# Designing a minibinder against a DjlA domain protein

The target was a co-chaperone DjlA N-terminal domain-containing protein from unclassified Gammaproteobacteria.

Target sequence: MTIKITKDRFTPAEWQSLLYAPLIIFNIVAGADGRIDQKEVAAFKKLLVEGLLSDIQLMKLVTNDLLQDLESLTSEVFAGKMDPNQCMESIRNAVDTELTQEEALAFKLALLSIGKKIAKASGGFLGLGNRICLSEKQAMVTLAAALHVINIPEGNG

Starting binder: SFSKFFSRSELISYLRFLLALLGISSEEAPKMMEGMSEEELKKFLQKMKKKVKKKAEEIKKEVQQ

The predicted pose of the binder on its target:
């Protein structure tokens, strides 16, 4: 028997943190090269559609509510007042506290997939296939570490 | 507070993001903002936010059908 994930599994503060997650991921990855380009934004728009269709229930719910308030949430993120590290910590804590390990991992992997697809969108113009630039690779490692999907080695890989 | 939301450069960057979401090319977006004062840019921002809200509603309706 599978218990459905609903918004009510989270406190309001936790839910707000989750609503920022796709935008924070976008800013971290798209901003890694300094300037956000149109291909990354087009990829992000496609990812909103994909989120509404996601097999990951939490991603579907988050995407639905994000689209409901897209102009307000983007305004807050682009005003430059949000600390990306603190936001990622809040997202991780919300899912790790309120969800099973399997449910939390599924959402974390969905977020990393968003980041990877945005990174690929910026690298594909040069005709080198799915190349991701070095700064975007570092952003992806940082995201995975912040979500506790990987551990960052301290000198012995 | 609204008085702390955007510097001019942040306002232009956010407008470029919103225009890209609406499908406006990176070549056309600067032309649409050319010559605008900061106050005109703020009014343009509010207009573009309304268009993004409508676009988001359209996306949800299309997927749910």
């Amino acid at each position: 028997m599978t218990i459905k994930i609903t918004k009510d599994r989270f406190t309001p503060a936790e839910w707000q943190s989750l609503l920022y997650a796709p935008l924070i991921i976008f800013n971290i990855v798209a901003g890694a090269d300094g300037r956000i380009d149109q291909k990354e934004v087009a990829a992000f728009k496609k990812l909103l559609v994909e989120g509404l269709l996601s097999d990951i229930q939490l991603m579907k719910l988050v995407t639905n509510d994000l689209l409901q308030d897209l102009e307000s949430l983007t305004s807050e993120v682009f005003a430059g007042k949000m600390d990306p590290n603190q936001c990622m910590e809040s997202i991780r804590n919300a899912v790790d506290t309120e969800l099973t390990q399997e449910e939390a991992l599924a959402f974390k992997l969905a977020l990393l997939s968003i980041g990877k697809k945005i990174a690929k969108a910026s690298g594909g113009f040069l005709g080198l296939g799915n190349r991701i630039c070095l700064s975007e690779k570092q952003a992806m490692v940082t995201l995975a570490a912040a979500l506790h999907v990987i551990n960052i080695p301290e000198g012995n890989g | 507070s609204f008085s702390k939301f955007f510097s001019r450069s942040e306002l232009i960057s956010y407008l470029r993001f919103l225009l890209a979401l609406l499908g406006i090319s990176s070549e056309e977006a600067p032309k649409m903002m050319e010559g605008m004062s900061e106050e005109e840019l703020k009014k343009f921002l509010q207009k573009m936010k309304k268009k993004v809200k409508k676009k988001a509603e359209e996306i949800k309706k299309e997927v749910q059908q």

All structures and binding changes described here were computed predictions, not laboratory measurements.

## 1. Ser26 to Thr

Within the binder, changing Ser26 to Thr sharply decreased predicted affinity. The backbone of this loop serine had formed a hydrogen bond with target Gln38, but the variant could not be placed reliably on the target. Threonine branches next to the backbone and may have strained the loop, though no contacts were available to confirm this. The starting design remained the incumbent.

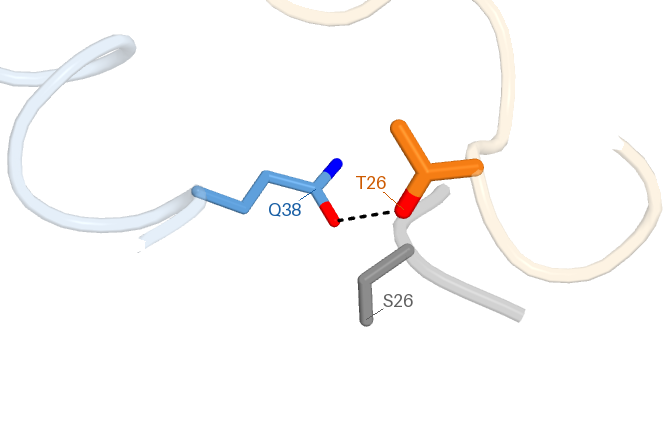
Binder Ser26 (gray) to Thr (orange), with target Gln38 (blue). Only one of the repeated predictions is pictured each time, with dashes for its possible hydrogen bonds; some don't hold up in repeat predictions, and the text doesn't count them.

## 2. Ala20 to Glu

Ala20 to Glu was flagged as a large drop in predicted affinity. The alanine, in the binder's first helix, had rested against target Val41; with glutamate, the binding geometry became uncertain. A carboxylate plausibly fitted poorly beside that nonpolar valine and the target's acidic Asp37. The change was discarded.

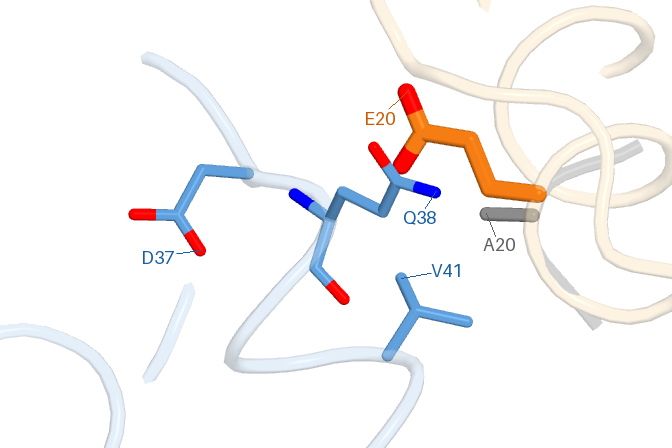
Ala20 to Glu, with the variant superimposed on the earlier pose, beside target Asp37, Gln38 and Val41.

## 3. Glu10 to Gln

The Glu10 to Gln variant was predicted to bind far better. In the binder's first helix, glutamate had only grazed target Ala79, whereas glutamine made a hydrogen bond to its backbone. An amide can donate a hydrogen bond and a charged carboxylate cannot, which may explain the gain. Binder Ile59 also came to rest on target Leu67. This variant became the incumbent.

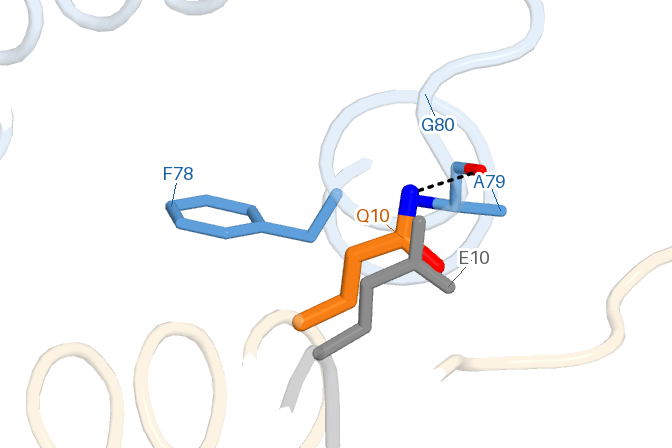
Glu10 to Gln, with target Phe78, Ala79 and Gly80.

## 4. Gln10 to Thr

On this prediction, Gln10 to Thr would make binding weaker. The hydrogen bond to the backbone of target Ala79 disappeared, leaving a glancing contact with target Phe78. Threonine can also donate a hydrogen bond, but was probably too short to reach. The binder kept Gln10.

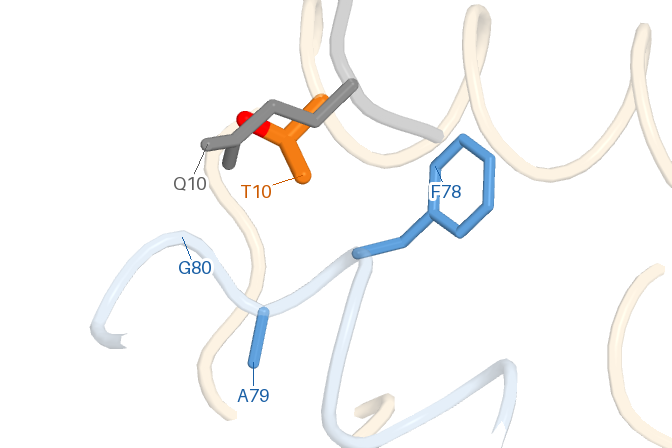
Gln10 to Thr, with target Phe78, Ala79 and Gly80.

## 5. Ser26 to Asn

In the binder, changing Ser26 to Asn hardly altered predicted affinity. Asparagine lay against target Gln38 but gave up the backbone hydrogen bond to it, suggesting that this bond was replaceable. The incumbent stood.

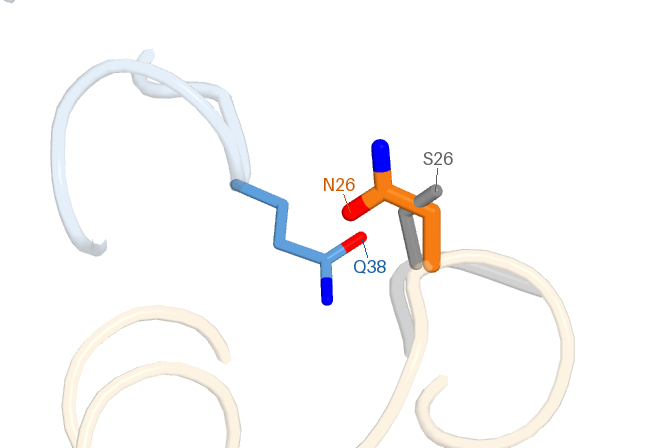
Ser26 to Asn, beside target Gln38.

## 6. Ser1 to Asn

For Ser1 to Asn, computed affinity was essentially flat. Neither residue made a lasting target contact from the binder's N-terminal loop, so the swap presumably had little to act on. It was not retained.

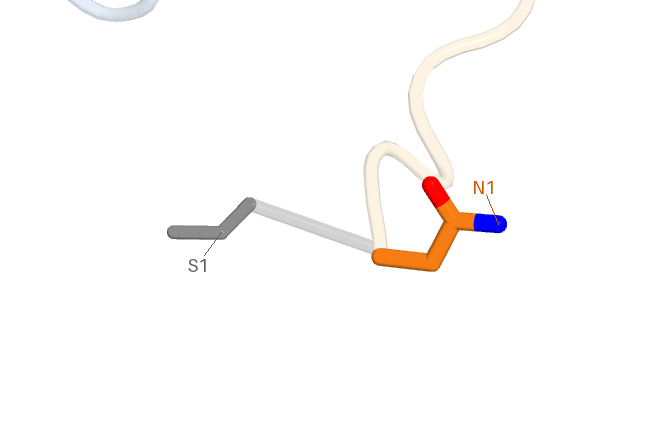
Ser1 to Asn, with the old binder superimposed on the new pose and no target residue near enough to draw.

## 7. Leu21 to Phe

The Leu21 to Phe variant was expected to bind better. Leucine, in the binder's first helix, had touched target Val41 and Lys45, with a hydrogen bond from its backbone to the latter. Phenylalanine preserved these contacts and also reached target Leu48 and Leu70, so the larger ring probably filled a hydrophobic patch more completely.

Elsewhere, binder Ile24 lost its backbone hydrogen bond to target Gln38, and binder Ile59 left target Leu67. The variant nevertheless became the incumbent, carrying Gln10 and Phe21 forward.

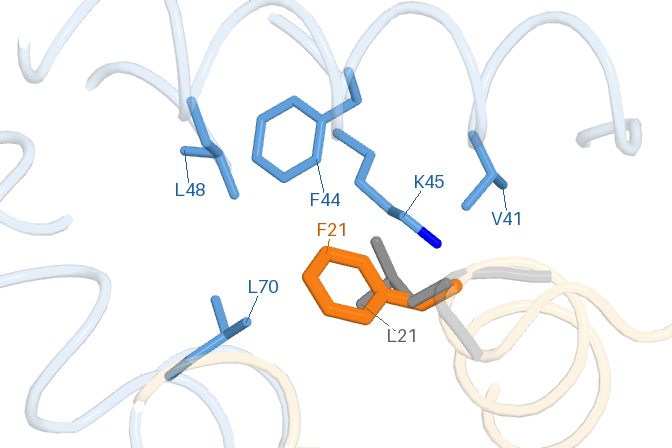
Leu21 to Phe, among target Val41, Phe44, Lys45, Leu48 and Leu70.

## 8. Lys49 to Arg

As modelled, Lys49 to Arg made binding little different. Both side chains lay against target Glu71 from the binder's third helix, and arginine added a hydrogen bond to its backbone. Such a bond may gain little when it merely replaces one with water. The binder kept lysine.

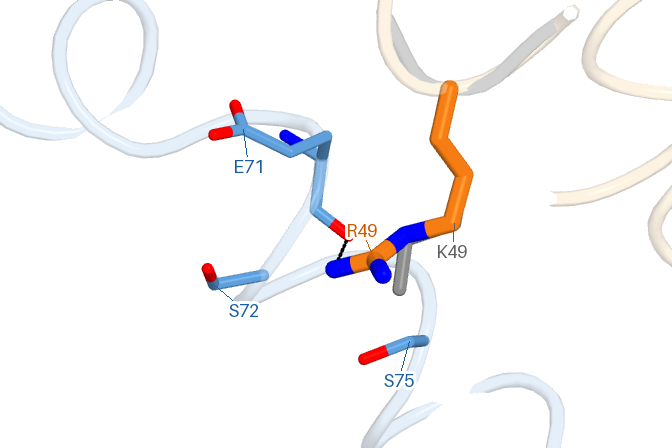
Lys49 to Arg, with target Glu71, Ser72 and Ser75.

## 9. Lys4 to Val

Changing binder Lys4 to Val left predicted affinity about the same. The loop lysine had no stable partner, and valine only brushed target Ser75, Glu76 and Ala79, probably too lightly to matter. The incumbent was unchanged.

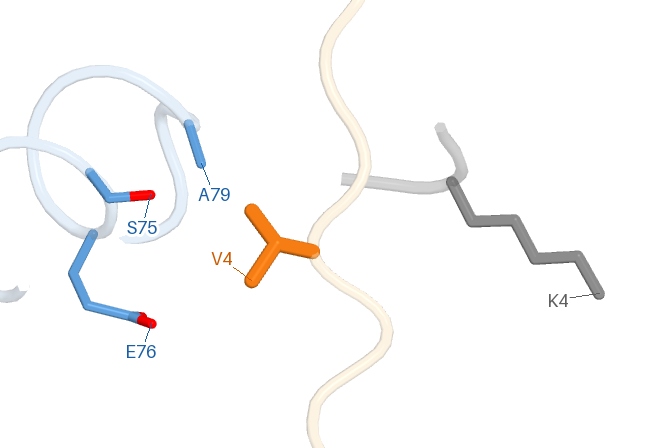
Lys4 to Val, with the old binder superimposed on the new pose, near target Ser75, Glu76 and Ala79.

## 10. Pro30 to Asp

Pro30 to Asp registered no clear shift in computed affinity. This position in the binder's second helix had no persistent target contact before or after, which may be why such different chemistry was tolerated. Nothing was carried forward from this step.

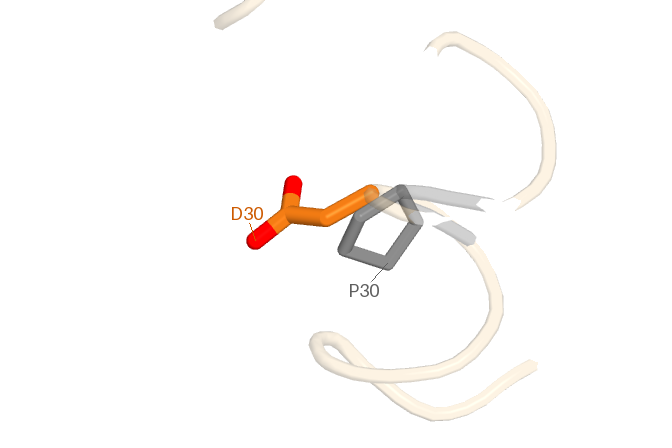
Pro30 to Asp, with no target residue close enough to show.

## 11. Tyr14 to His

The Tyr14 to His variant was predicted to bind worse. From the binder's first helix, tyrosine had hydrogen-bonded to target Thr74 and the backbones of target Glu71 and Ser75, while lying against Thr74, Ser75 and Phe78. Histidine retained only the packing with Ser75 and Phe78, probably because it lacked the reach of tyrosine's hydroxyl.

Binder Phe6 also lost contact with target Ser75 and Phe78. A new hydrogen bond from binder Lys49 to target Ser75 apparently did not compensate, and tyrosine stayed.

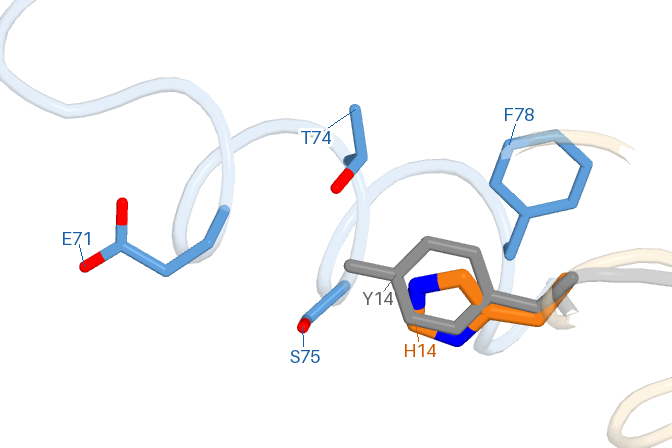
Tyr14 to His, with target Glu71, Thr74, Ser75 and Phe78.

## 12. Ser26 to Asp

On this prediction, Ser26 to Asp would leave binding much as it was. Aspartate kept the loop's backbone hydrogen bond to target Gln38, added one to that residue's own backbone, and touched target Asp37 and Gln38. The incumbent stood.

Tolerance of both Asn and Asp fitted the idea that threonine's branching next to the backbone had been the problem. However, they were tested in improved binders, which may have been more forgiving.

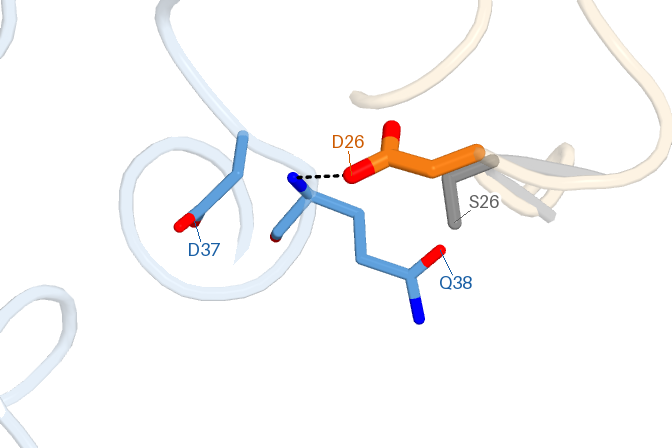
Ser26 to Asp, beside target Asp37 and Gln38.

## 13. Ala20 to Leu

Within the binder, Ala20 to Leu did not appreciably alter modelled affinity. Leucine kept alanine's contacts with target Gln38 and Val41 and extended to Asp37. Binder Arg16 also settled against target Arg35 and hydrogen-bonded to the backbone of target Ile36. The change was not kept, but it suggested that charge, more than size, had hurt in step 2, although the incumbent had changed since then.

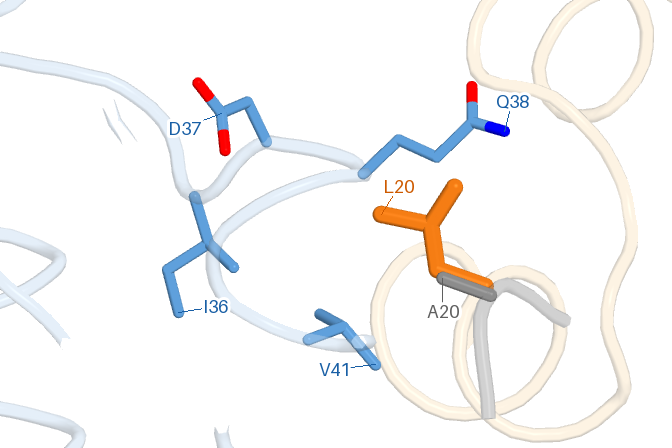
Ala20 to Leu, with target Ile36, Asp37, Gln38 and Val41.

## 14. Ser13 to Met

Predicted affinity stayed roughly level for Ser13 to Met. Serine, in the binder's first helix, had only skimmed target Phe78, while methionine lay against target Arg35, Ile36 and Phe78. The contacts did not explain why this extra packing brought no gain. Serine remained.

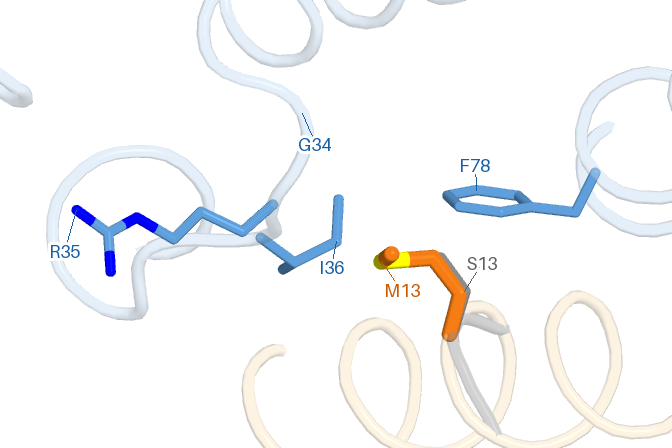
Ser13 to Met, with target Gly34, Arg35, Ile36 and Phe78.

## 15. Ala56 to Ile

The Ala56 to Ile variant was expected to bind less well. Both residues met target Leu67 and Leu70 from the binder's third helix. With isoleucine, however, binder Val52 lost contact with target Leu70, although binder Ser13 gained packing against target Phe78. The bulkier side chain may have pushed the neighbouring helical turn away. The incumbent kept alanine.

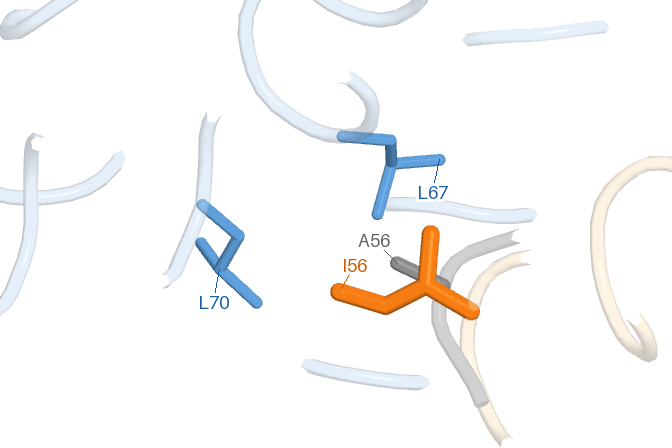
Ala56 to Ile, with target Leu67 and Leu70.

## 16. Lys53 to Met

As computed, Lys53 to Met made little difference to binding. In the binder's third helix, methionine gave up lysine's salt bridge to target Glu71, stayed against that residue and also reached target Leu70. Binder Phe21 lost contact with target Val41, and binder Ala56 with target Leu70, while binder Lys55 no longer sat near the like-charged target Lys45. Gains and losses may have cancelled, and the change was not adopted.

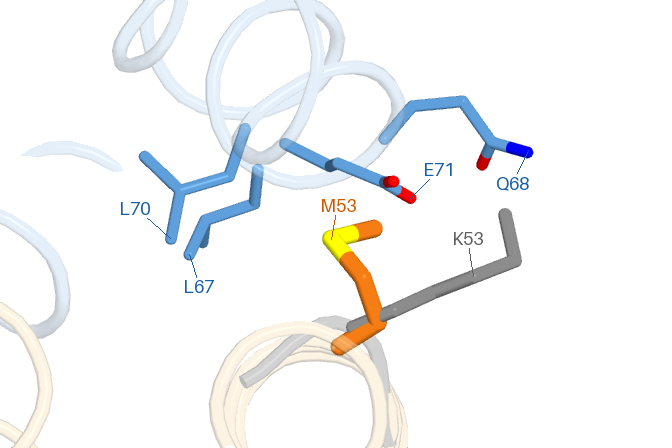
Lys53 to Met, with target Leu67, Gln68, Leu70 and Glu71.

## The final design and what the target wanted

The best design combined Glu10 to Gln with Leu21 to Phe. It was predicted to bind far better than the starting binder, with a confidently modelled interface.

Final binder: SFSKFFSRSQLISYLRFLLAFLGISSEEAPKMMEGMSEEELKKFLQKMKKKVKKKAEEIKKEVQQ

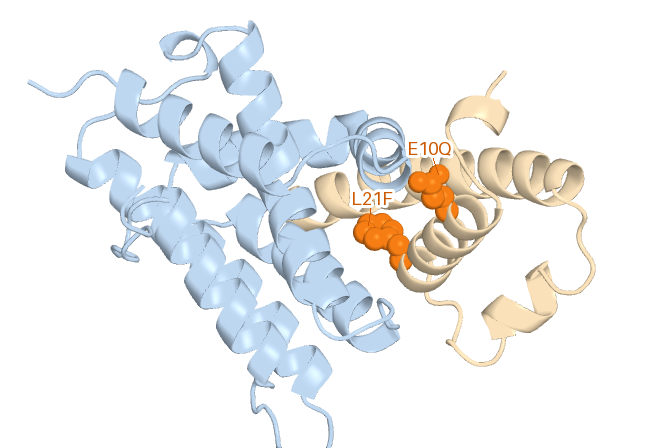
The final complex, with the target pale blue, the binder pale orange, and the changed side chains Gln10 and Phe21 as orange spheres.

The predictions favored a first binder helix combining aromatic packing with well-placed hydrogen bond donors. Position 10 did best with glutamine reaching the backbone of target Ala79, position 14 with tyrosine bonding to target Glu71, Thr74 and Ser75, and position 21 with a large hydrophobic ring reaching target Leu48 and Leu70. Binder Phe17, never varied, sat among target Phe26, Val41, Phe44, Thr74 and Phe78.

Along the third helix, they favored a small residue at position 56, facing target Leu67 and Leu70. Binder Val52 and Val63 supplied further nonpolar contact and Lys60 hydrogen-bonded to target Asn64 and Gln68, though none of these was varied.

The predictions argued against glutamate at binder positions 10 and 20, threonine at 26, shorter donors at 10 and 14, and branched bulk at 56. Extra contacts at positions 13, 20, 26 and 49 brought no clear predicted benefit.